# Substitutions in a minibinder directed at a bacterial thioesterase

A lysine on a β-strand of the target, a bacterial thioesterase, offered a binder three things at once: a positive charge, an aliphatic stem to pack against, and a backbone available for hydrogen bonding.

Target sequence: MSNSLNIETHKTINHNLCGTPKKISAGESLIEMKTTKDMAVDNKGLVHGGFIFGLADHAAMLAVNHPFVVLSGSSCRFLKPAMPGQLLIAEGKIIDEDGRKKTARVTVRRENEIIFTGDFTCVVLENHVLSPVQQSS

Starting 81-residue minibinder: DEEDDEGLTFYERYMKARKKFAKFIGDKNATPDMLAQEDKDGNEEFFLEDASKDGYDYYGIAKYNSKTKKTTYKFSAEPKQ

Folding the sequences together gives this model.
């Protein structure tokens, strides 16, 4: 693809585990993830909710798309189970902003079904969260 | 090749473009590489490509006009090598 996305955060995130960005625009994102057997928690093929959450959080982070964004909290619902081999689409949209605090709403779909919804409280810090505060010159 | 997409969401237009491209390729299991861009007026472009097994590389563009609510598609195939 000659038209690259303007990614300002999560640049080295594992796309196989957390989805591949396909759209970034002002306050909006779309992330794709095809689930795999490595995500299943048992031999029945139940995909661990953590991978659905990871996909959704990735969409929330890219809806904000700032180098120093971090997740401070979320409120979400797991509405339907996923199985390996399914294409999941996460859409993130900023729905509220209050200074450095931004709330992103994420919906994850499989075909015509919503399987997950969540509101993600994001905070844009002044520096990377792992930067030392007392680091001098 | 123009279609009326009035009333569709971004998700529905995105999935429609993916499905039309898969039909063009002739591979129901195609997972094309897609990229979406949106300008400030709400116009959208979807770029699609797939390096299929059949000796061809496939390319597509879908353009949605936010004023007319219509989408145009341009798909092509190029031989590898």
């Amino acid at each position: 693809m000659s038209n690259s996305l303007n990614i300002e955060t999560h640049k080295t995130i594992n796309h196989n585990l957390c989805g591949t960005p396909k759209k970034i625009s002002a306050g909006e994102s779309l992330i794709e993830m095809k689930t795999t057997k490595d995500m299943a928690v048992d031999n029945k093929g139940l995909v661990h909710g953590g991978f659905i959450f990871g996909l959704a959080d990735h969409a929330a982070m890219l809806a904000v798309n700032h180098p120093f964004v971090v997740l401070s909290g979320s409120s979400c619902r797991f509405l339907k189970p996923a199985m390996p081999g399914q294409l999941l689409i996460a859409e993130g949209k900023i729905i509220d902003e209050d200074g450095r605090k931004k709330t992103a709403r994420v919906t994850v779909r499989r075909e015509n079904e919503i399987i997950f919804t969540g509101d993600f409280t994001c905070v844009v810090l002044e520096n990377h969260v792992l930067s030392p505060v007392q680091q001098s010159s | 090749d123009e279609e009326d997409d009035e009333g569709l969401t971004f998700y529905e237009r995105y999935m429609k473009a993916r499905k039309k491209f898969a039909k063009f390729i002739g591979d129901k299991n195609a997972t094309p590489d897609m990229l979406a861009q949106e300008d400030k007026d709400g116009n959208e472009e979807f770029f699609l490509e797939d390096a299929s097994k059949d000796g061809y590389d496939y390319y597509g563009i879908a353009k949605y006009n936010s004023k007319t609510k219509k989408t145009t598609y341009k798909f092509s195939a190029e031989p590898k090598q």

This lysine, target K22, formed a salt bridge with binder D33 and a backbone hydrogen bond with binder A36, both in strand 2. Helix 1 of the binder lay across the target's strands, while strands 2 and 3 reached the target's N-terminal loop.

All structures and binding changes came from computational prediction, not from laboratory measurement. Each mutant was made from, and compared with, the best design so far, called the template.

## 1. R18A and E49R

Modeling suggested that, upon R18A and E49R, the binder lost much of its affinity. In helix 1, R18 had formed a salt bridge with target E32 and packed against L87; in strand 3, E49 had hydrogen-bonded to the backbone of target M1. The mutant could not be placed reliably, and either substitution might have been responsible.

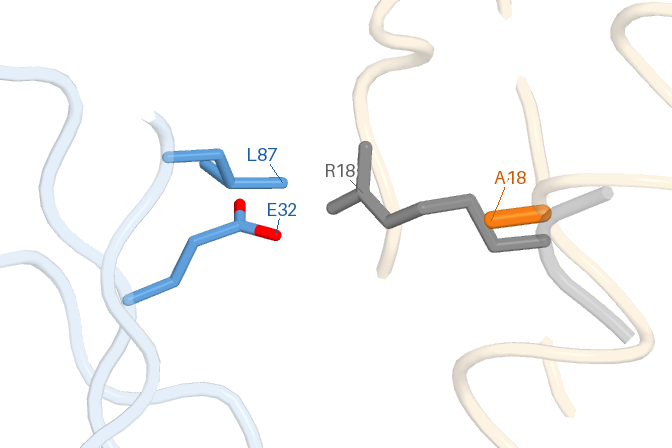
Binder R18A beside target E32 and L87, with the old side chain gray, the new one orange and target residues blue. Dashes in these pictures mark polar contacts in a single prediction; the discussion ignores those that don't recur across predictions.

## 2. D33N and Q37F

When D33N and Q37F were assessed, the binder outperformed the template in predicted binding, and both were carried forward. N33 replaced the salt bridge to target K22 with a hydrogen bond. Farther along strand 2, Q37 had only grazed target S4, whereas F37 packed against N3, S4 and L5. The ring plausibly gave this loop a broader surface to rest on, although its contribution was not isolated.

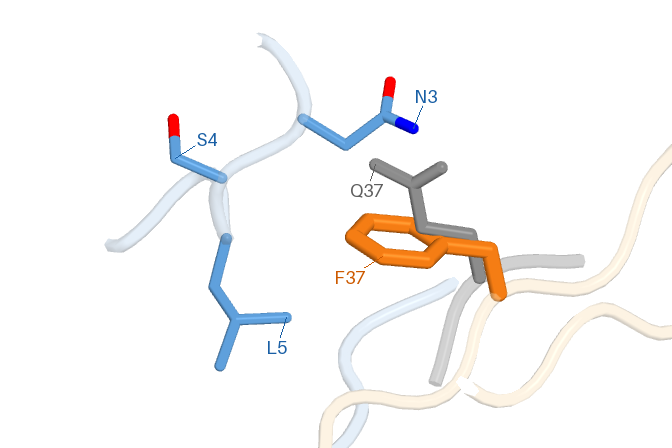
Binder Q37F with target N3, S4 and L5.

## 3. Y14T

Y14T was predicted to be strongly detrimental to binding relative to the template. Y14, in helix 1, had packed against target L30 and E32 and hydrogen-bonded to E32. No dependable binding mode emerged with threonine, which was probably too short to supply either interaction.

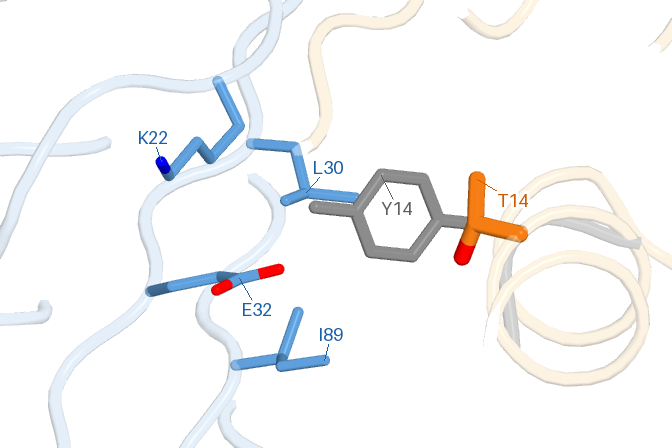
Binder Y14T, overlaid on the template's pose, with target K22, L30, E32 and I89.

## 4. F47E

Under F47E, predicted binding was better, and this mutant became the template. F47, in strand 3, had contacted only target M1. E47 packed against M1 and N3 and hydrogen-bonded to S2, including its backbone, and to N3. A carboxylate apparently suited these polar residues better than a ring unable to form such bonds.

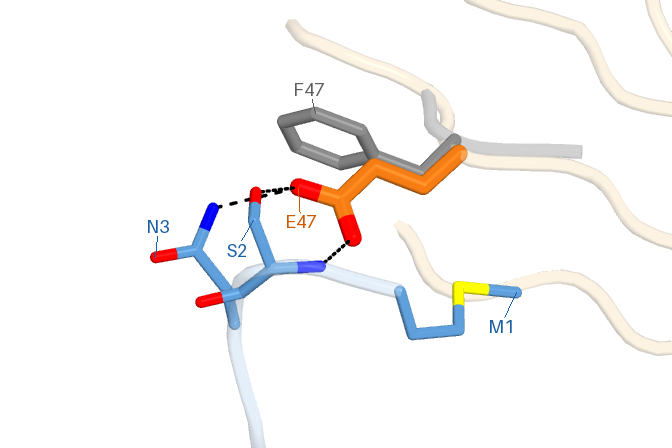
Binder F47E with target M1, S2 and N3.

## 5. Y11D and T31Q

The mutant carrying Y11D and T31Q showed greatly reduced predicted binding. Y11, in helix 1, had rested on target I89, E91, R109 and E111 and hydrogen-bonded to the E111 backbone; T31, in a binder loop, had merely brushed target K34. The mutant's position on the target was uncertain. A short, acidic side chain near two glutamates seemed the likelier cause, but T31Q could not be excluded.

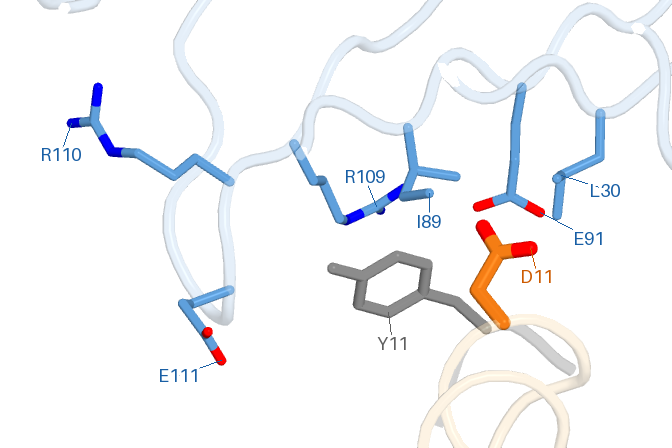
Binder Y11D, overlaid on the template's pose, with target L30, I89, E91 and R109 to E111.

## 6. F10M and F37L

Benchmarked against the template, the mutant with F10M and F37L ranked lower for predicted binding. In helix 1, F10 had packed against target K23 and L30, whereas M10 met L30 and E91. L37 lost steady contact with the N-terminal loop, and binder L35 no longer packed against target K22. Losing either flat aromatic surface could have accounted for the decline.

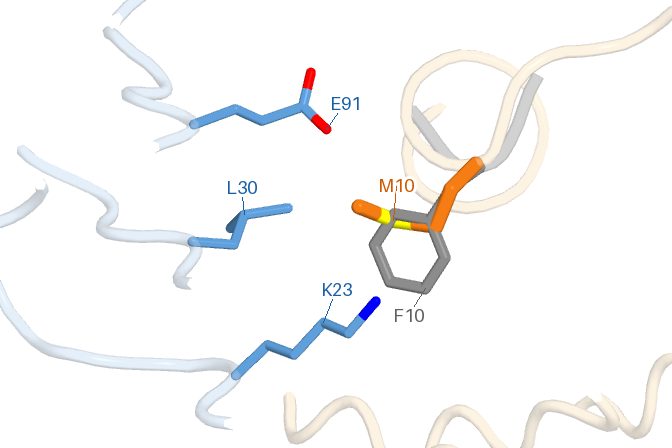
Binder F10M with target K23, L30 and E91.

## 7. F37Y and E47F

Modeling suggested that, upon F37Y and E47F, affinity fell sharply. Y37 hydrogen-bonded to the backbone of target N3 and S4 and packed against N3 and L5. F47 touched target N3 but lacked the glutamate's hydrogen bonds, and binder L35 also gained contact with N3. The lost polar interactions offered one explanation, though the two substitutions were not separated here.

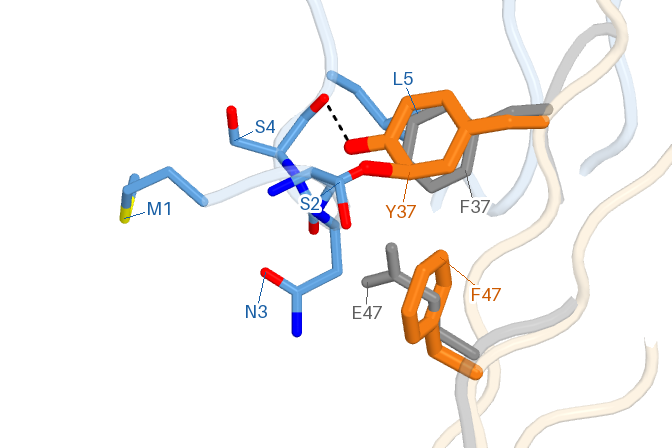
Binder F37Y and E47F with target residues M1 to L5.

## 8. S66A

When S66A was assessed, the binder performed about like the template in predicted binding, and the substitution was not kept. Neither side chain at this loop position steadily engaged the target. Binder Y11 stopped packing against target E111, at no evident cost.

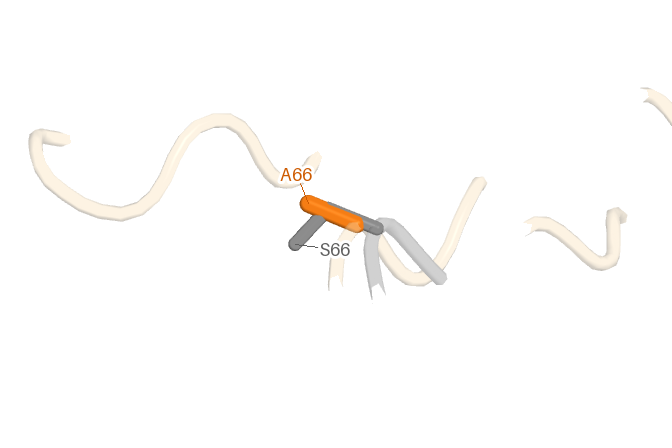
Binder S66A, with no target residue near enough to draw.

## 9. A36S and E38K

Together, A36S and E38K were predicted to be highly detrimental to binding. In strand 2, A36 had paired with the backbone of target K22 and packed against K23, while E38 had formed a salt bridge with target K23 despite lying near E28. No reliable complex was obtained. Charge reversal may have exchanged repulsion from E28 for a costlier repulsion from K23, although the serine could also have contributed.

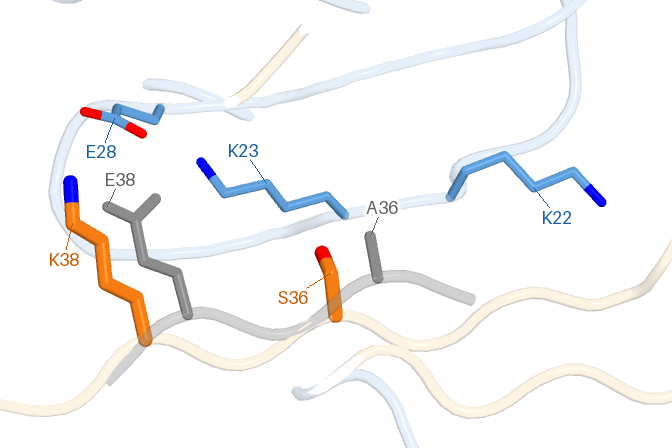
Binder A36S and E38K with target K22, K23 and E28.

## 10. M34Q

Under M34Q, predicted binding was worse. M34, in strand 2, had only marginal contact with target M1 and K22, and Q34 only with K22. In helix 1, R18 lost its packing against target L87, and K19 its salt bridge to target E111. The local contacts explained little, suggesting an indirect effect on how the helix sat.

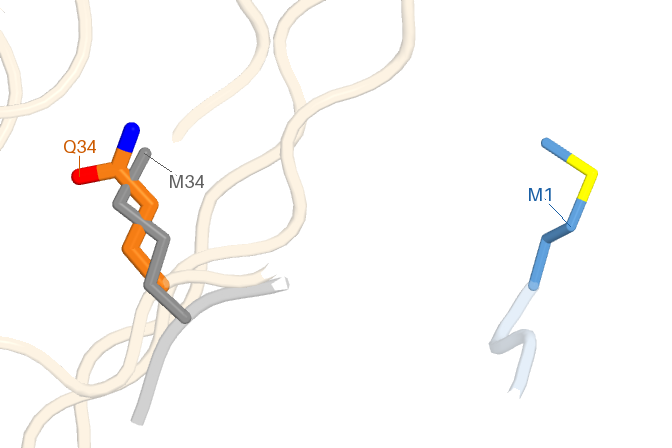
Binder M34Q with target M1.

## 11. Y14R

The Y14R mutant showed markedly reduced predicted binding. Y14 had lain against target K22, L30 and E32, hydrogen-bonding to the last. Arginine could in principle pair with E32, yet the mutant found no well-defined position. Taken with Y14T, this suggested that neither a hydroxyl nor a long cationic side chain could replace the phenol ring.

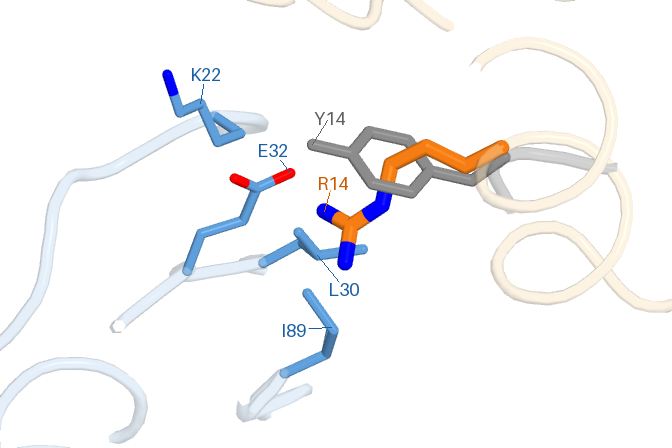
Binder Y14R, overlaid on the template's pose, with target K22, L30, E32 and I89.

## 12. A17V and E44V

Benchmarked against the template, the mutant with A17V and E44V ranked higher for predicted binding and replaced it. Neither position 17 in helix 1 nor position 44 in strand 3 steadily contacted the target, before or after. Binder E38 gained packing against target K23. The valines may have firmed up the binder's fold, but the contacts did not establish a cause.

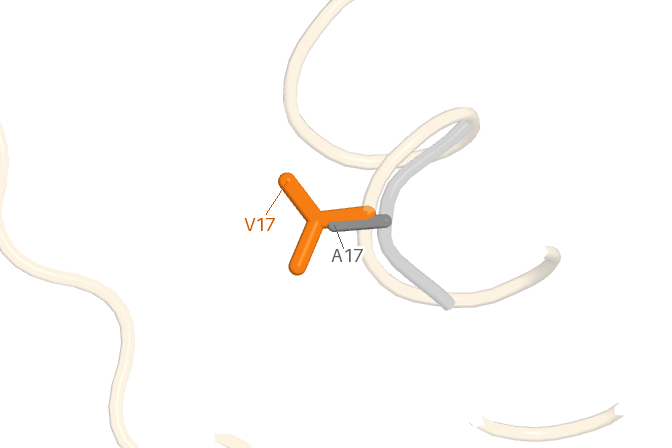
Binder A17V, with no target residue near enough to draw.

## 13. Y11M and E49N

Modeling suggested that, upon Y11M and E49N, the binder lost a great deal of affinity. M11 packed against target L30, I89, E91 and R109 but lacked the tyrosine's packing and hydrogen bond to E111. Binder Y14 gained contact with target I89, and binder N33 regained a hydrogen bond to target K22. Position 49 had no steady target contact in either template or mutant, so losing the tyrosine was the more plausible cause, though unproven.

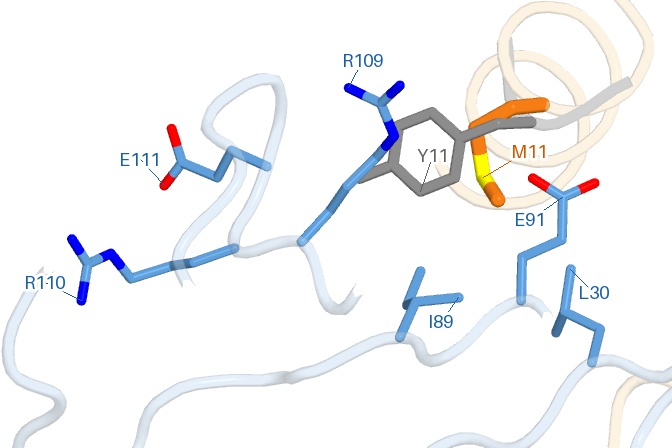
Binder Y11M with target L30, I89, E91 and R109 to E111.

## 14. F37Y

When F37Y was assessed alone, the binder fell far below the template in predicted binding. Y37 kept the packing against target N3, S4 and L5 and added hydrogen bonds to the N3 and S4 backbone. However, packing was lost between binder Y11 and target E91, and between binder E47 and target N3. Accommodating the hydroxyl may have shifted the wider interface, so F37Y might also have sufficed to impair mutant 7.

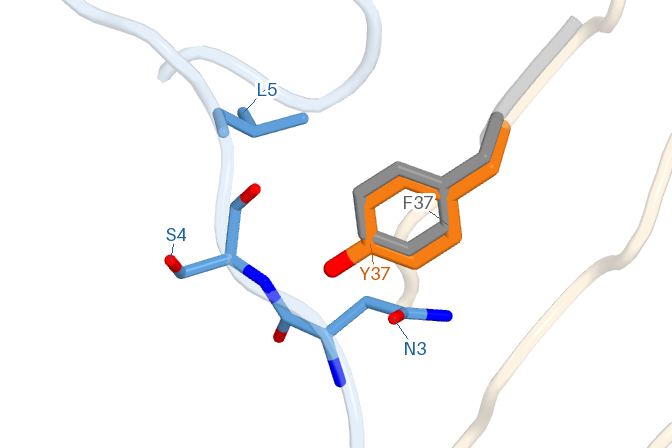
Binder F37Y with target N3, S4 and L5.

## 15. A36S and E47F

The combination of A36S and E47F was predicted to be severely detrimental to binding. S36 preserved the backbone hydrogen bond with target K22 but lost the packing against K23. F47 still touched target N3, without the glutamate's hydrogen bonds to it. Either loss might have mattered, and a regained hydrogen bond from binder N33 to target K22 did not compensate.

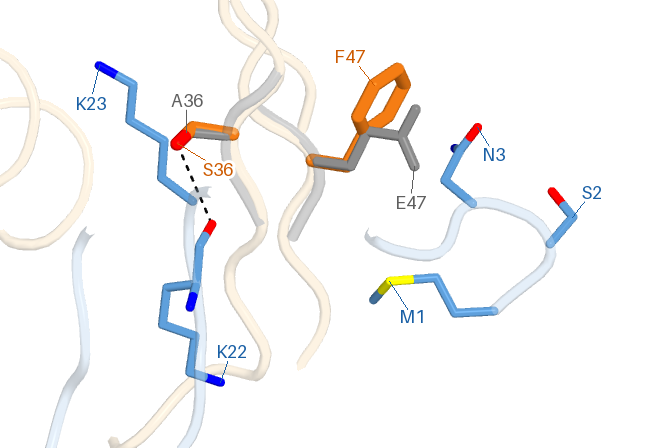
Binder E47F and A36S with target M1, S2, N3, K22 and K23.

## 16. F10I

Under F10I, predicted binding was far worse. F10 had covered target K23 and L30, and the mutant could not be positioned with confidence. Hydrophobicity alone seemed insufficient, perhaps because β-branched isoleucine lacked the ring's reach and flat face.

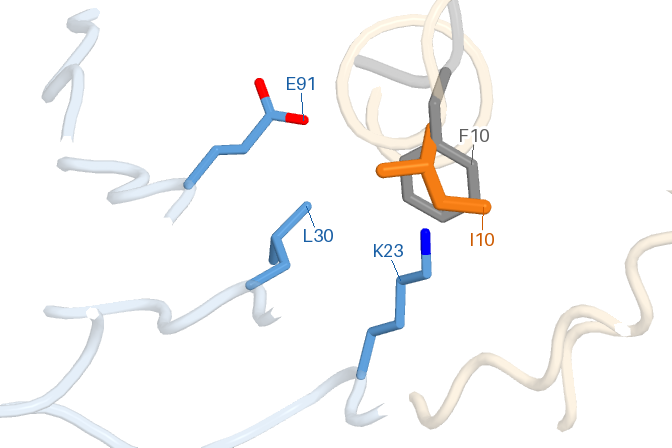
Binder F10I, overlaid on the template's pose, with target K23, L30 and E91.

## Best design and interface preferences

Mutant 12 was the best overall, carrying A17V, D33N, Q37F, E44V and F47E. It ranked far above the starting design for predicted binding, with a confidently modeled interface.

Final sequence: DEEDDEGLTFYERYMKVRKKFAKFIGDKNATPNMLAFEDKDGNVEFELEDASKDGYDYYGIAKYNSKTKKTTYKFSAEPKQ

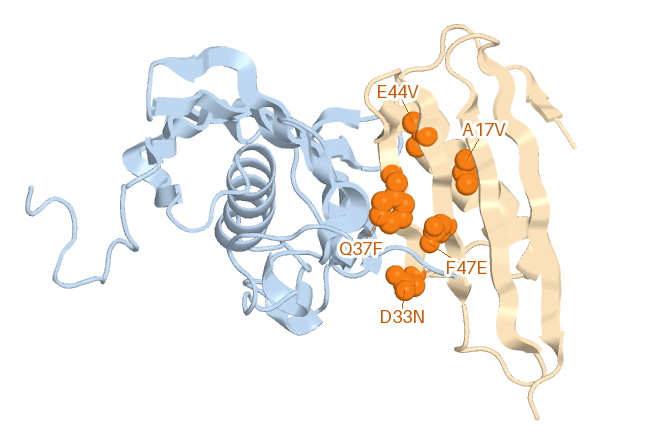
The final complex, with the target pale blue, the binder pale orange and side chains differing from the start as orange spheres.

On binder helix 1, the predictions favored an aromatic face: F10 over target K23 and L30, Y11 over I89, E91 and R109 with a hydrogen bond to the E111 backbone, and Y14 over L30 with a hydrogen bond to E32. Binder R18 added a salt bridge to E32. Every mutant that replaced one of these rings, whether with an aliphatic, polar or charged residue, ranked lower.

On strand 2, they favored keeping small A36 paired with the backbone of target K22, hydrophobic L35 against target L5 and K22, and acidic E38 facing target K23, although none was tested singly. Against the target's N-terminal loop, they favored an unsubstituted phenyl ring at binder position 37 and a hydrogen-bonding glutamate at 47. They argued against glutamine at 34, phenylalanine at 47 and, despite its extra hydrogen bonds, tyrosine at 37.